Mutations at the interface of a nanobody designed against ZapA

The target is cell division protein ZapA from Nitrospirota, possibly a single domain of it: MGSIEVDILGQKYTIKGDAPEDYIKKLAAFVDLKLKEVHSSSPSMAPLKAAILVSLNIADELHRLREEHEKAAKNIEEKAKVLTGLFD

The starting binder is a nanobody, numbered sequentially rather than by an antibody scheme: EVQLVESGGGLVQPGGSLRLSCAASGFAFGLVRMSWVRQAPGKGLEWIGTIYLLGTTRYNPSLKSLVTISRDNSKNTLYLQMNSLRAEDTATYYCAAFVFEFDGDIVYAMYYWGQGTTVTVSS

In silico complex, binder last:
Amino acid sequence: MGSIEVDILGQKYTIKGDAPEDYIKKLAAFVDLKLKEVHSSSPSMAPLKAAILVSLNIADELHRLREEHEKAAKNIEEKAKVLTGLFD
Amino acid sequence: EVQLVESGGGLVQPGGSLRLSCAASGFAFGLVRMSWVRQAPGKGLEWIGTIYLLGTTRYNPSLKSLVTISRDNSKNTLYLQMNSLRAEDTATYYCAAFVFEFDGDIVYAMYYWGQGTTVTVSS
């Protein structure tokens, strides 16, 4: 079982598990960067509120990506129905 | 206070290229997804594309070959590069941002728009 130390908003956290170290560090660096961007624009904001803003923006992008995948799957299904209709 | 200011519009000849800028302030720029939208005279709004916090871009399929969206987080500036311009690209171009903001214990989720910059494609 591996042990990885990451820095997020100047605090050190230990992450233990079997996940690849470079992947975990990539996730931590991304989150840290976004939190620092909130801090730069709102220096007095409490860390919990900054984390909520970052979480809302990540969730927004995640749900937008899911919606795009659902549209793509529906378009493929509609194209398949048209091709099937041509053979009926 | 969230502010978006577009610039770089003007008169350009058909076949020409133009880069528009959107200077942003009042929010964590690199956290926020941003879009370009245009409105030709007498027409409705047309979505051009969106850049997301991960840097992924999505474009209106009818415009995809003509435009590129990028941003410079160090300058809080969004860009729209337009190539091979035609008369039909004459429009007012707007940038927009979807911003979450705390005010006390309330979170506001608001779209903000700039005032627009006008591009005229004419001989």

All structures are computed, and effects on binding are predicted from them rather than measured.

(1) The starting nanobody serves as the template, and the first design gives it lysine in place of Gly30 and leucine in place of Phe100. The pair is predicted to impair binding severely. In the template, the backbone of Gly30 in CDR1 hydrogen-bonds to target Lys34, while Phe100 in CDR3 rests against target Leu56 and Asn57. The mutant cannot be placed reliably, so repulsion between the lysines and poorer packing by leucine remain conjectures.

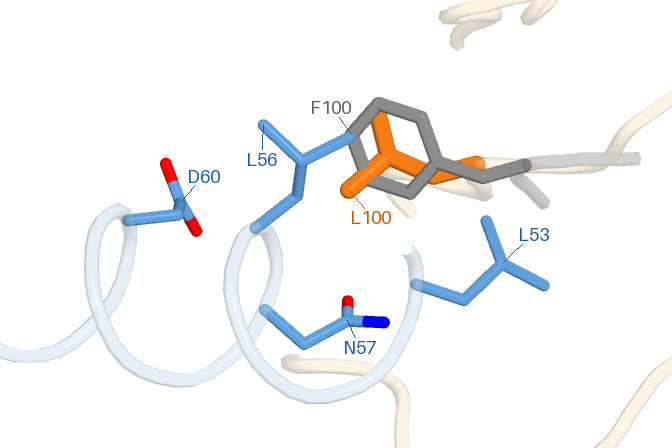
Leucine in place of Phe100, with the old side chain gray, the new one orange, and target Leu53, Leu56, Asn57 and Asp60 blue. Dashes in these pictures mark polar contacts in a single prediction; the text counts only contacts that most of the models share.

(2) Asparagine in place of Gly30, tyrosine in place of Leu31 and glutamine in place of Phe100 are predicted to be strongly deleterious. Leu31 of CDR1 ordinarily fits against target Lys34, Val54 and Asn57. Tyrosine may crowd this site while glutamine removes hydrophobic surface, but no dependable structure emerges to show it.

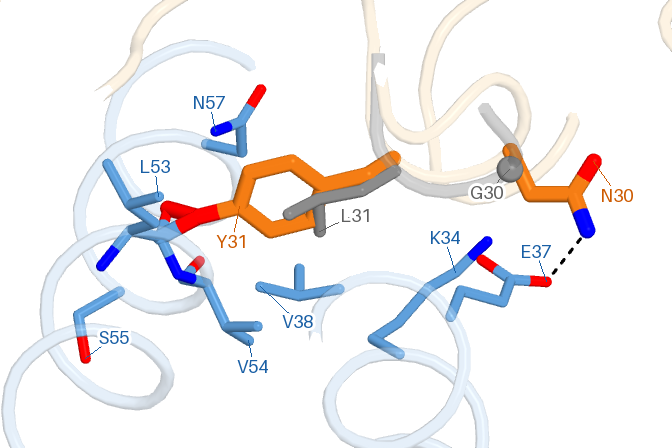
Tyrosine in place of Leu31 and asparagine in place of Gly30, near target Lys34, Glu37 and Asn57.

(3) This design has leucine in place of Phe98 and methionine in place of both Phe100 and Phe102, all in CDR3. It is predicted to impair binding. Position 98 still only grazes target Asp60. Met100 keeps target Leu56 but exchanges Asn57 for Asp60, and Met102 keeps target Lys49 and Leu53 but loses Ile52. Flexible chains may replace the rings poorly, even though binder Val107 now reaches target Leu56.

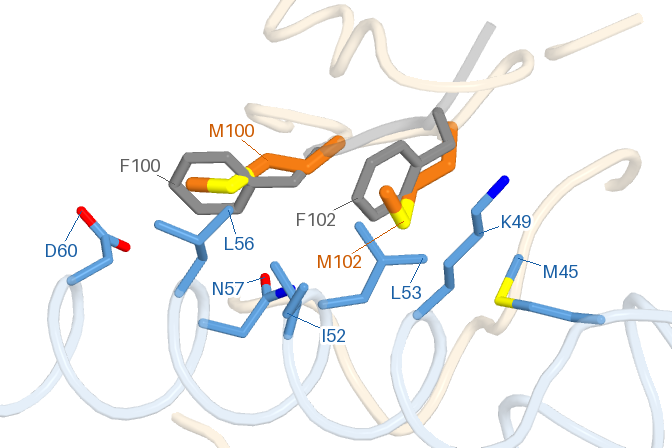
Methionine in place of Phe100 and Phe102, with target Lys49, Ile52, Leu56 and Asp60.

(4) With phenylalanine in place of Tyr52, glycine in place of Phe100 and tyrosine in place of Asp105, binding is predicted to be greatly impaired. Tyr52 of CDR2 lies against target Glu61 and Arg64 in the template, and Asp105 of CDR3 forms a salt bridge with target Lys49. The new arrangement is uncertain, but losing that charge or the Phe100 ring could be costly.

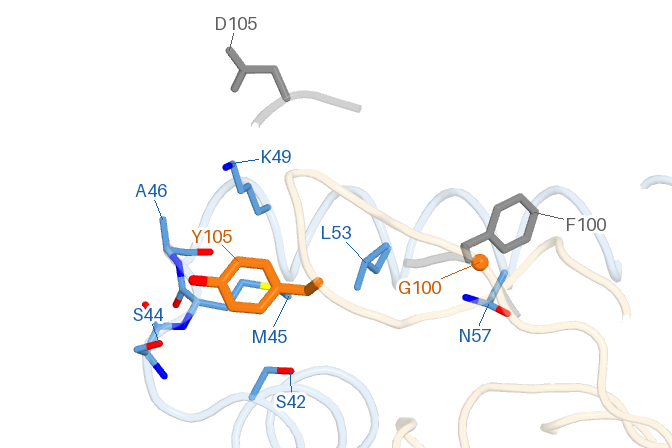
Tyrosine in place of Asp105 and glycine in place of Phe100, overlaid on the template's pose beside target Lys49, Leu53 and Asn57.

(5) Asparagine in place of Arg58 and glutamate in place of Tyr111 are predicted to be neutral, and the template is retained. In CDR2, a salt bridge to target Glu68 becomes a hydrogen bond, which suggests that position 58 can do without its charge. Tyr111 of CDR3 has only a marginal contact with target Arg64 to lose.

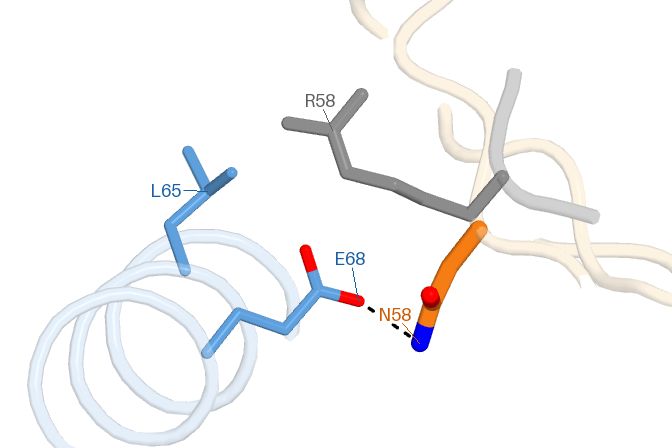
Asparagine in place of Arg58, beside target Leu65 and Glu68.

(6) The next design combines phenylalanine in place of Leu31, tryptophan in place of Arg58 and leucine in place of Phe100. The predicted effect is highly deleterious. The mutations alter the packing on either side of target Asn57 and remove the charge that pairs with target Glu68. Without a trustworthy model of the complex, the cause is unresolved.

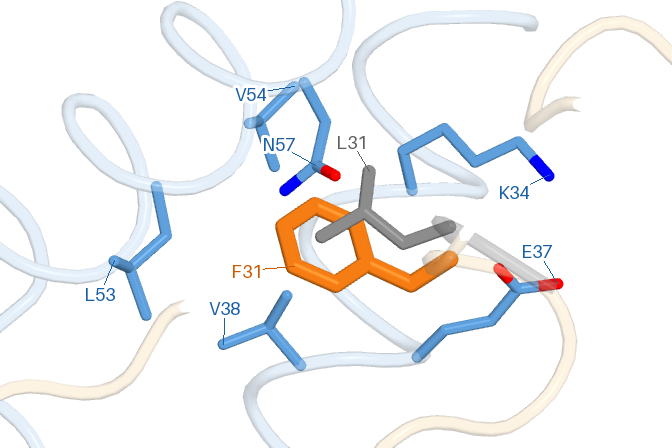
Phenylalanine in place of Leu31, among target Lys34, Val54 and Asn57.

(7) Alanine in place of Arg33, valine in place of Phe102 and alanine in place of Gly104 are predicted to impair binding sharply. In the template, Arg33 of CDR1 pairs with target Asp60, Phe102 covers target Lys49, Ile52 and Leu53, and the Gly104 backbone hydrogen-bonds to that same lysine. Any of these could suffer, although the mutant's own contacts cannot be established.

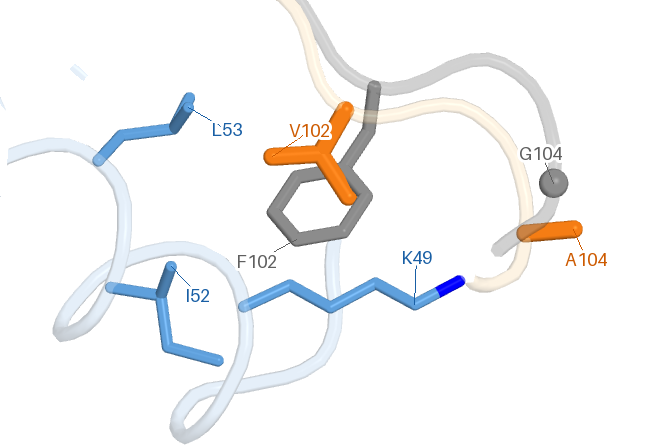
Valine in place of Phe102 and alanine in place of Gly104, superimposed on the template's pose with target Lys49, Ile52 and Leu53.

(8) Here the binder carries tyrosine in place of Gly30 and glutamate in place of both Arg33 and Phe102. This is predicted to be severely deleterious, and no convincing orientation is found. Plausibly, Glu33 turns an attraction to target Asp60 into repulsion, while Glu102 brings a charge to nonpolar target Ile52 and Leu53.

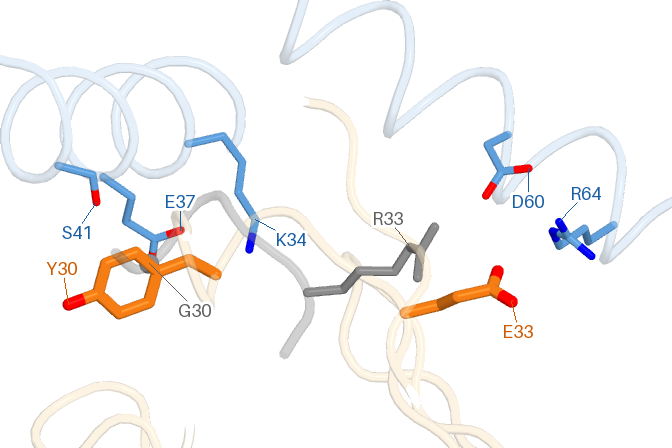
Tyrosine in place of Gly30 and glutamate in place of Arg33, with target Lys34, Asp60 and Arg64.

(9) Proline in place of Phe98, together with leucine in place of Phe102, is predicted to impair binding. Position 98 trades a glancing contact with target Asp60 for packing against target Phe87. Leu102, like methionine before it, holds target Lys49 and Leu53 but misses Ile52. A larger side chain may be needed there, though proline could also distort CDR3.

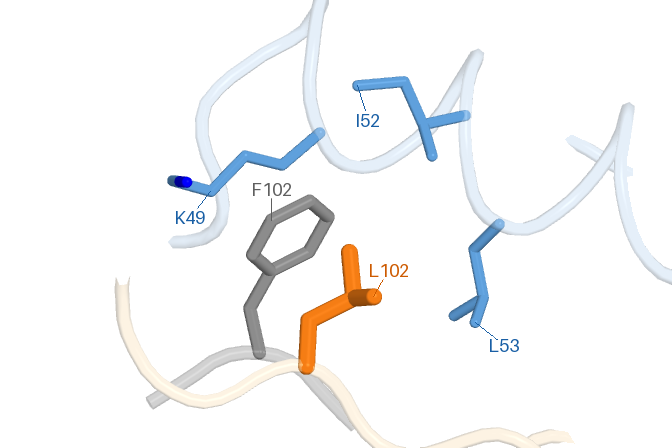
Leucine in place of Phe102, beside target Lys49, Ile52 and Leu53.

(10) For lysine in place of Tyr52, leucine in place of Glu101 and aspartate in place of Phe102, the prediction is a large impairment of binding. Glu101 hardly meets the target, whereas the aromatic residues lie against target Glu61 and Arg64 and the patch around Ile52, respectively. Loss of the rings is the likelier explanation, but the new geometry is too uncertain to confirm it.

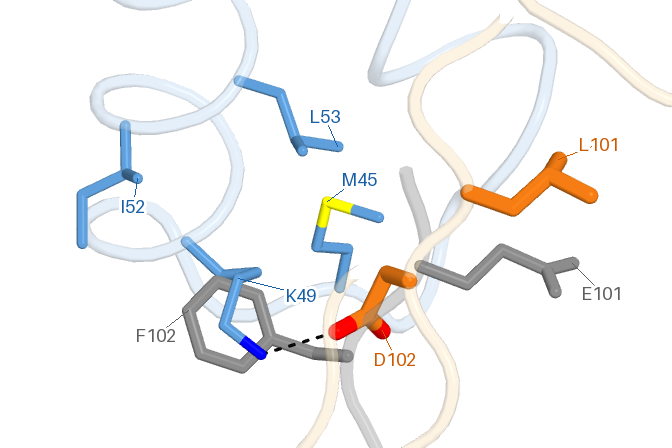
Aspartate in place of Phe102 and leucine in place of Glu101, near target Lys49, Ile52 and Leu53.

(11) A design with phenylalanine in place of Leu31 and leucine in place of both Phe100 and Gly104 is predicted to be strongly deleterious. It shares the changes around target Asn57 with design 6 and likewise lacks a well-defined complex. Leucine at 104 might also disfavor the backbone shape that bonds to target Lys49.

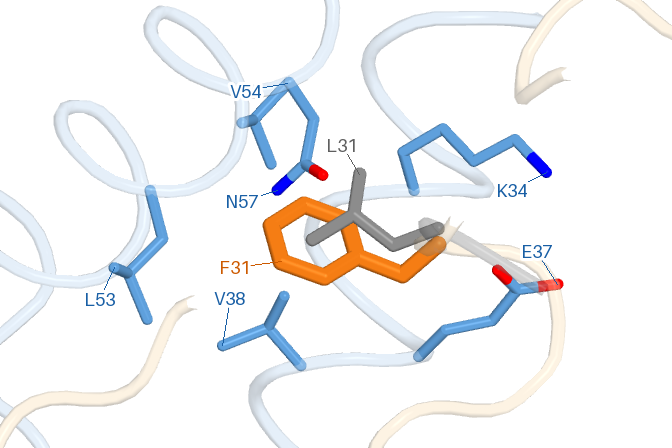
Phenylalanine in place of Leu31, with target Lys34, Val38 and Asn57.

(12) Glutamate in place of Arg33, lysine in place of Leu53 and serine in place of Phe98 are predicted to impair binding greatly. Binder Leu53, in CDR2, normally sits against target Phe30, Lys34 and Glu61, while Phe98 is peripheral. Like charges could now meet at target Lys34 and Asp60, an inference from the template because the mutant's placement is unreliable.

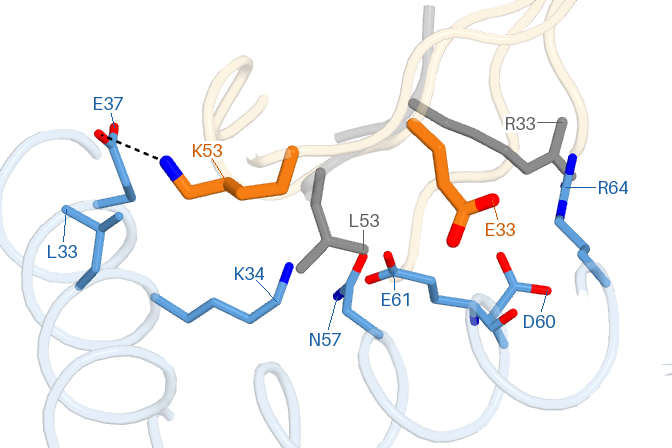
Lysine in place of binder Leu53 and glutamate in place of Arg33, with target Lys34, Asp60 and Glu61.

(13) Tryptophan in place of Leu54, a single mutation in CDR2, is predicted to leave binding essentially unchanged and is not kept. Both side chains contact target Phe30 and Glu61. The extra bulk appears to add little, although binder Leu53 gains contact with target Asn57.

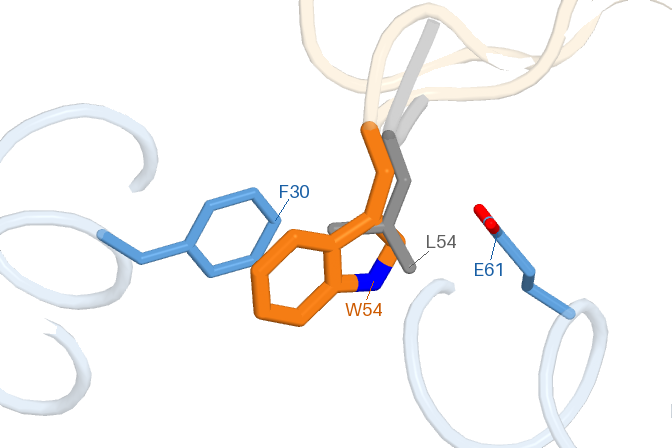
Tryptophan in place of Leu54, beside target Phe30 and Glu61.

(14) Within CDR1, methionine in place of Phe27, tyrosine in place of Leu31 and isoleucine in place of Val32 are predicted to be deleterious. Positions 27 and 32 stay at the fringe of the interface. Tyr31 meets target Val38 and Asn57, with a backbone hydrogen bond to the latter, but gives up target Lys34 and Val54, suggesting that a ring fits this site poorly.

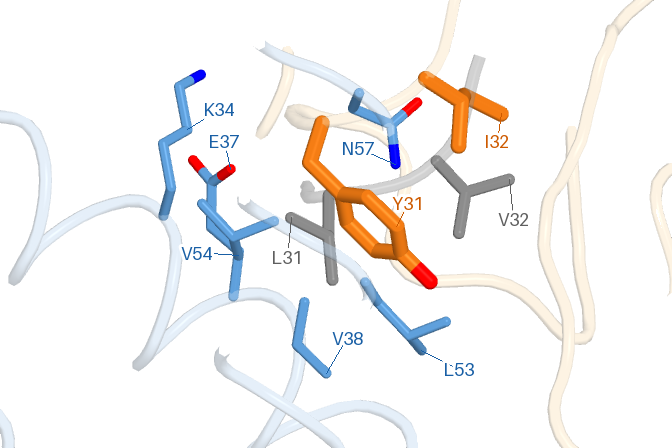
Tyrosine in place of Leu31 and isoleucine in place of Val32, near target Lys34, Val38, Val54 and Asn57.

(15) Serine in place of Leu54 is predicted to improve binding, and this design becomes the template. Packing against target Phe30 and Glu61 gives way to side-chain and backbone hydrogen bonds with Glu61. Binder Leu53 switches its backbone bond from target Glu61 to Lys34 and gains contact with target Asn57 and Ile58. Since tryptophan is tolerated, the benefit probably reflects a hydroxyl suited to the carboxylate more than relief of crowding.

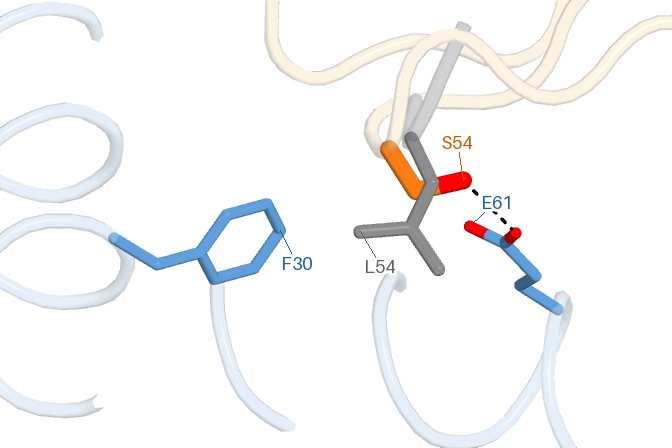
Serine in place of Leu54, beside target Phe30 and Glu61.

(16) On the Ser54 template, asparagine in place of Leu31 and tryptophan in place of Phe102 are predicted to be beneficial, and both are carried forward. Asn31 relinquishes packing against target Leu53, Val54 and Asn57, but its amide hydrogen-bonds to target Glu37, Asn57 and the Lys34 backbone. Trp102 preserves the phenylalanine's contacts, extends to target Met45 and bonds to the backbone of target Lys49. Either mutation, or both, could account for the gain.

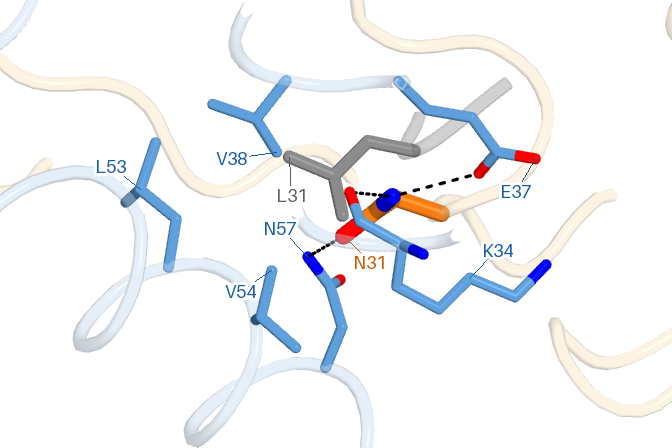
Asparagine in place of Leu31, among target Lys34, Glu37 and Asn57.

(17) Adding arginine in place of Thr56, asparagine in place of Arg58 and glutamine in place of Glu101 is predicted to improve binding, and all are kept. Where Thr56 of CDR2 scarcely reaches the target, Arg56 forms salt bridges with target Glu61 and Glu68 and lies along Leu65. Asn58 trades its salt bridge to target Glu68 for a hydrogen bond, binder Tyr52 also bonds to that glutamate, and Gln101 stays marginal. A positive charge plausibly suits this acidic stretch, although Arg56 is not tested alone.

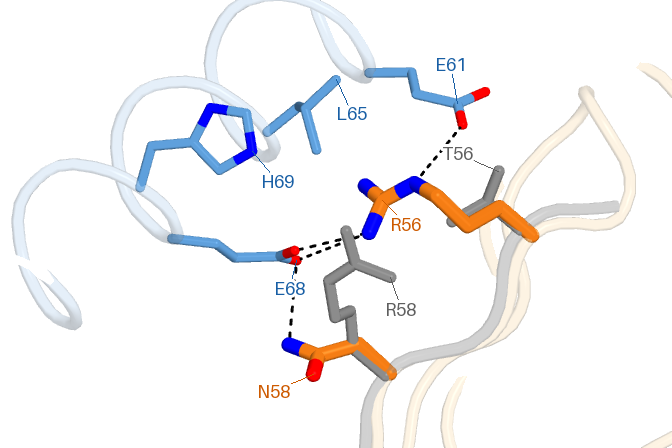
Arginine in place of Thr56 and asparagine in place of Arg58, with target Glu61, Leu65 and Glu68.

The best design overall is design 17, which accumulates Asn31, Ser54, Arg56, Asn58, Gln101 and Trp102: EVQLVESGGGLVQPGGSLRLSCAASGFAFGNVRMSWVRQAPGKGLEWIGTIYLSGRTNYNPSLKSLVTISRDNSKNTLYLQMNSLRAEDTATYYCAAFVFQWDGDIVYAMYYWGQGTTVTVSS

It is predicted to bind far better than the starting nanobody, with moderate confidence in the modelled interface.

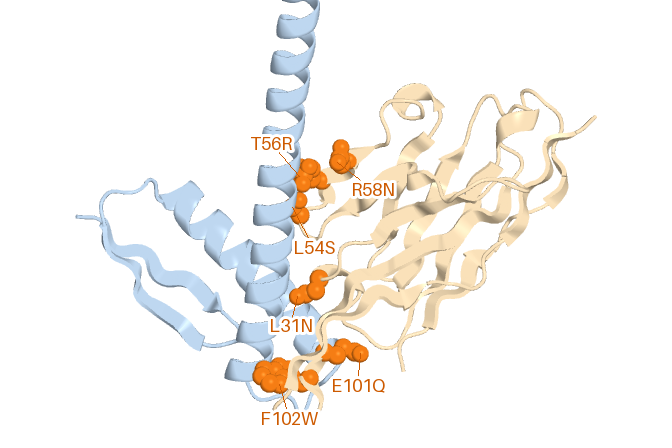
The final complex, with the target pale blue, the binder pale orange and side chains that differ from the start as orange spheres.

On this largely helical surface, the predictions favor aromatic packing at one end and polar pairing at the other. In CDR3, they favor phenylalanine at 100 against target Leu56 and Asn57, and a large ring at 102 across target Met45, Lys49, Ile52 and Leu53. In CDR2, they favor hydrogen-bond donors and positive charge (Tyr52, Ser54, Arg56 and Asn58) facing target Glu61 and Glu68, with hydrophobic binder Leu53 against target Phe30 and Ile58. In CDR1, they favor a small amide at 31 between target Lys34, Glu37 and Asn57, and arginine at 33 opposite target Asp60.

The predictions disfavor designs with nonaromatic residues at binder positions 100 or 102, rings at 31, loss of Arg33, or replacement of Gly30 or Gly104, whose backbones bond to target lysines. These cautions all come from combined mutations, so the cost of each individual change remains an inference.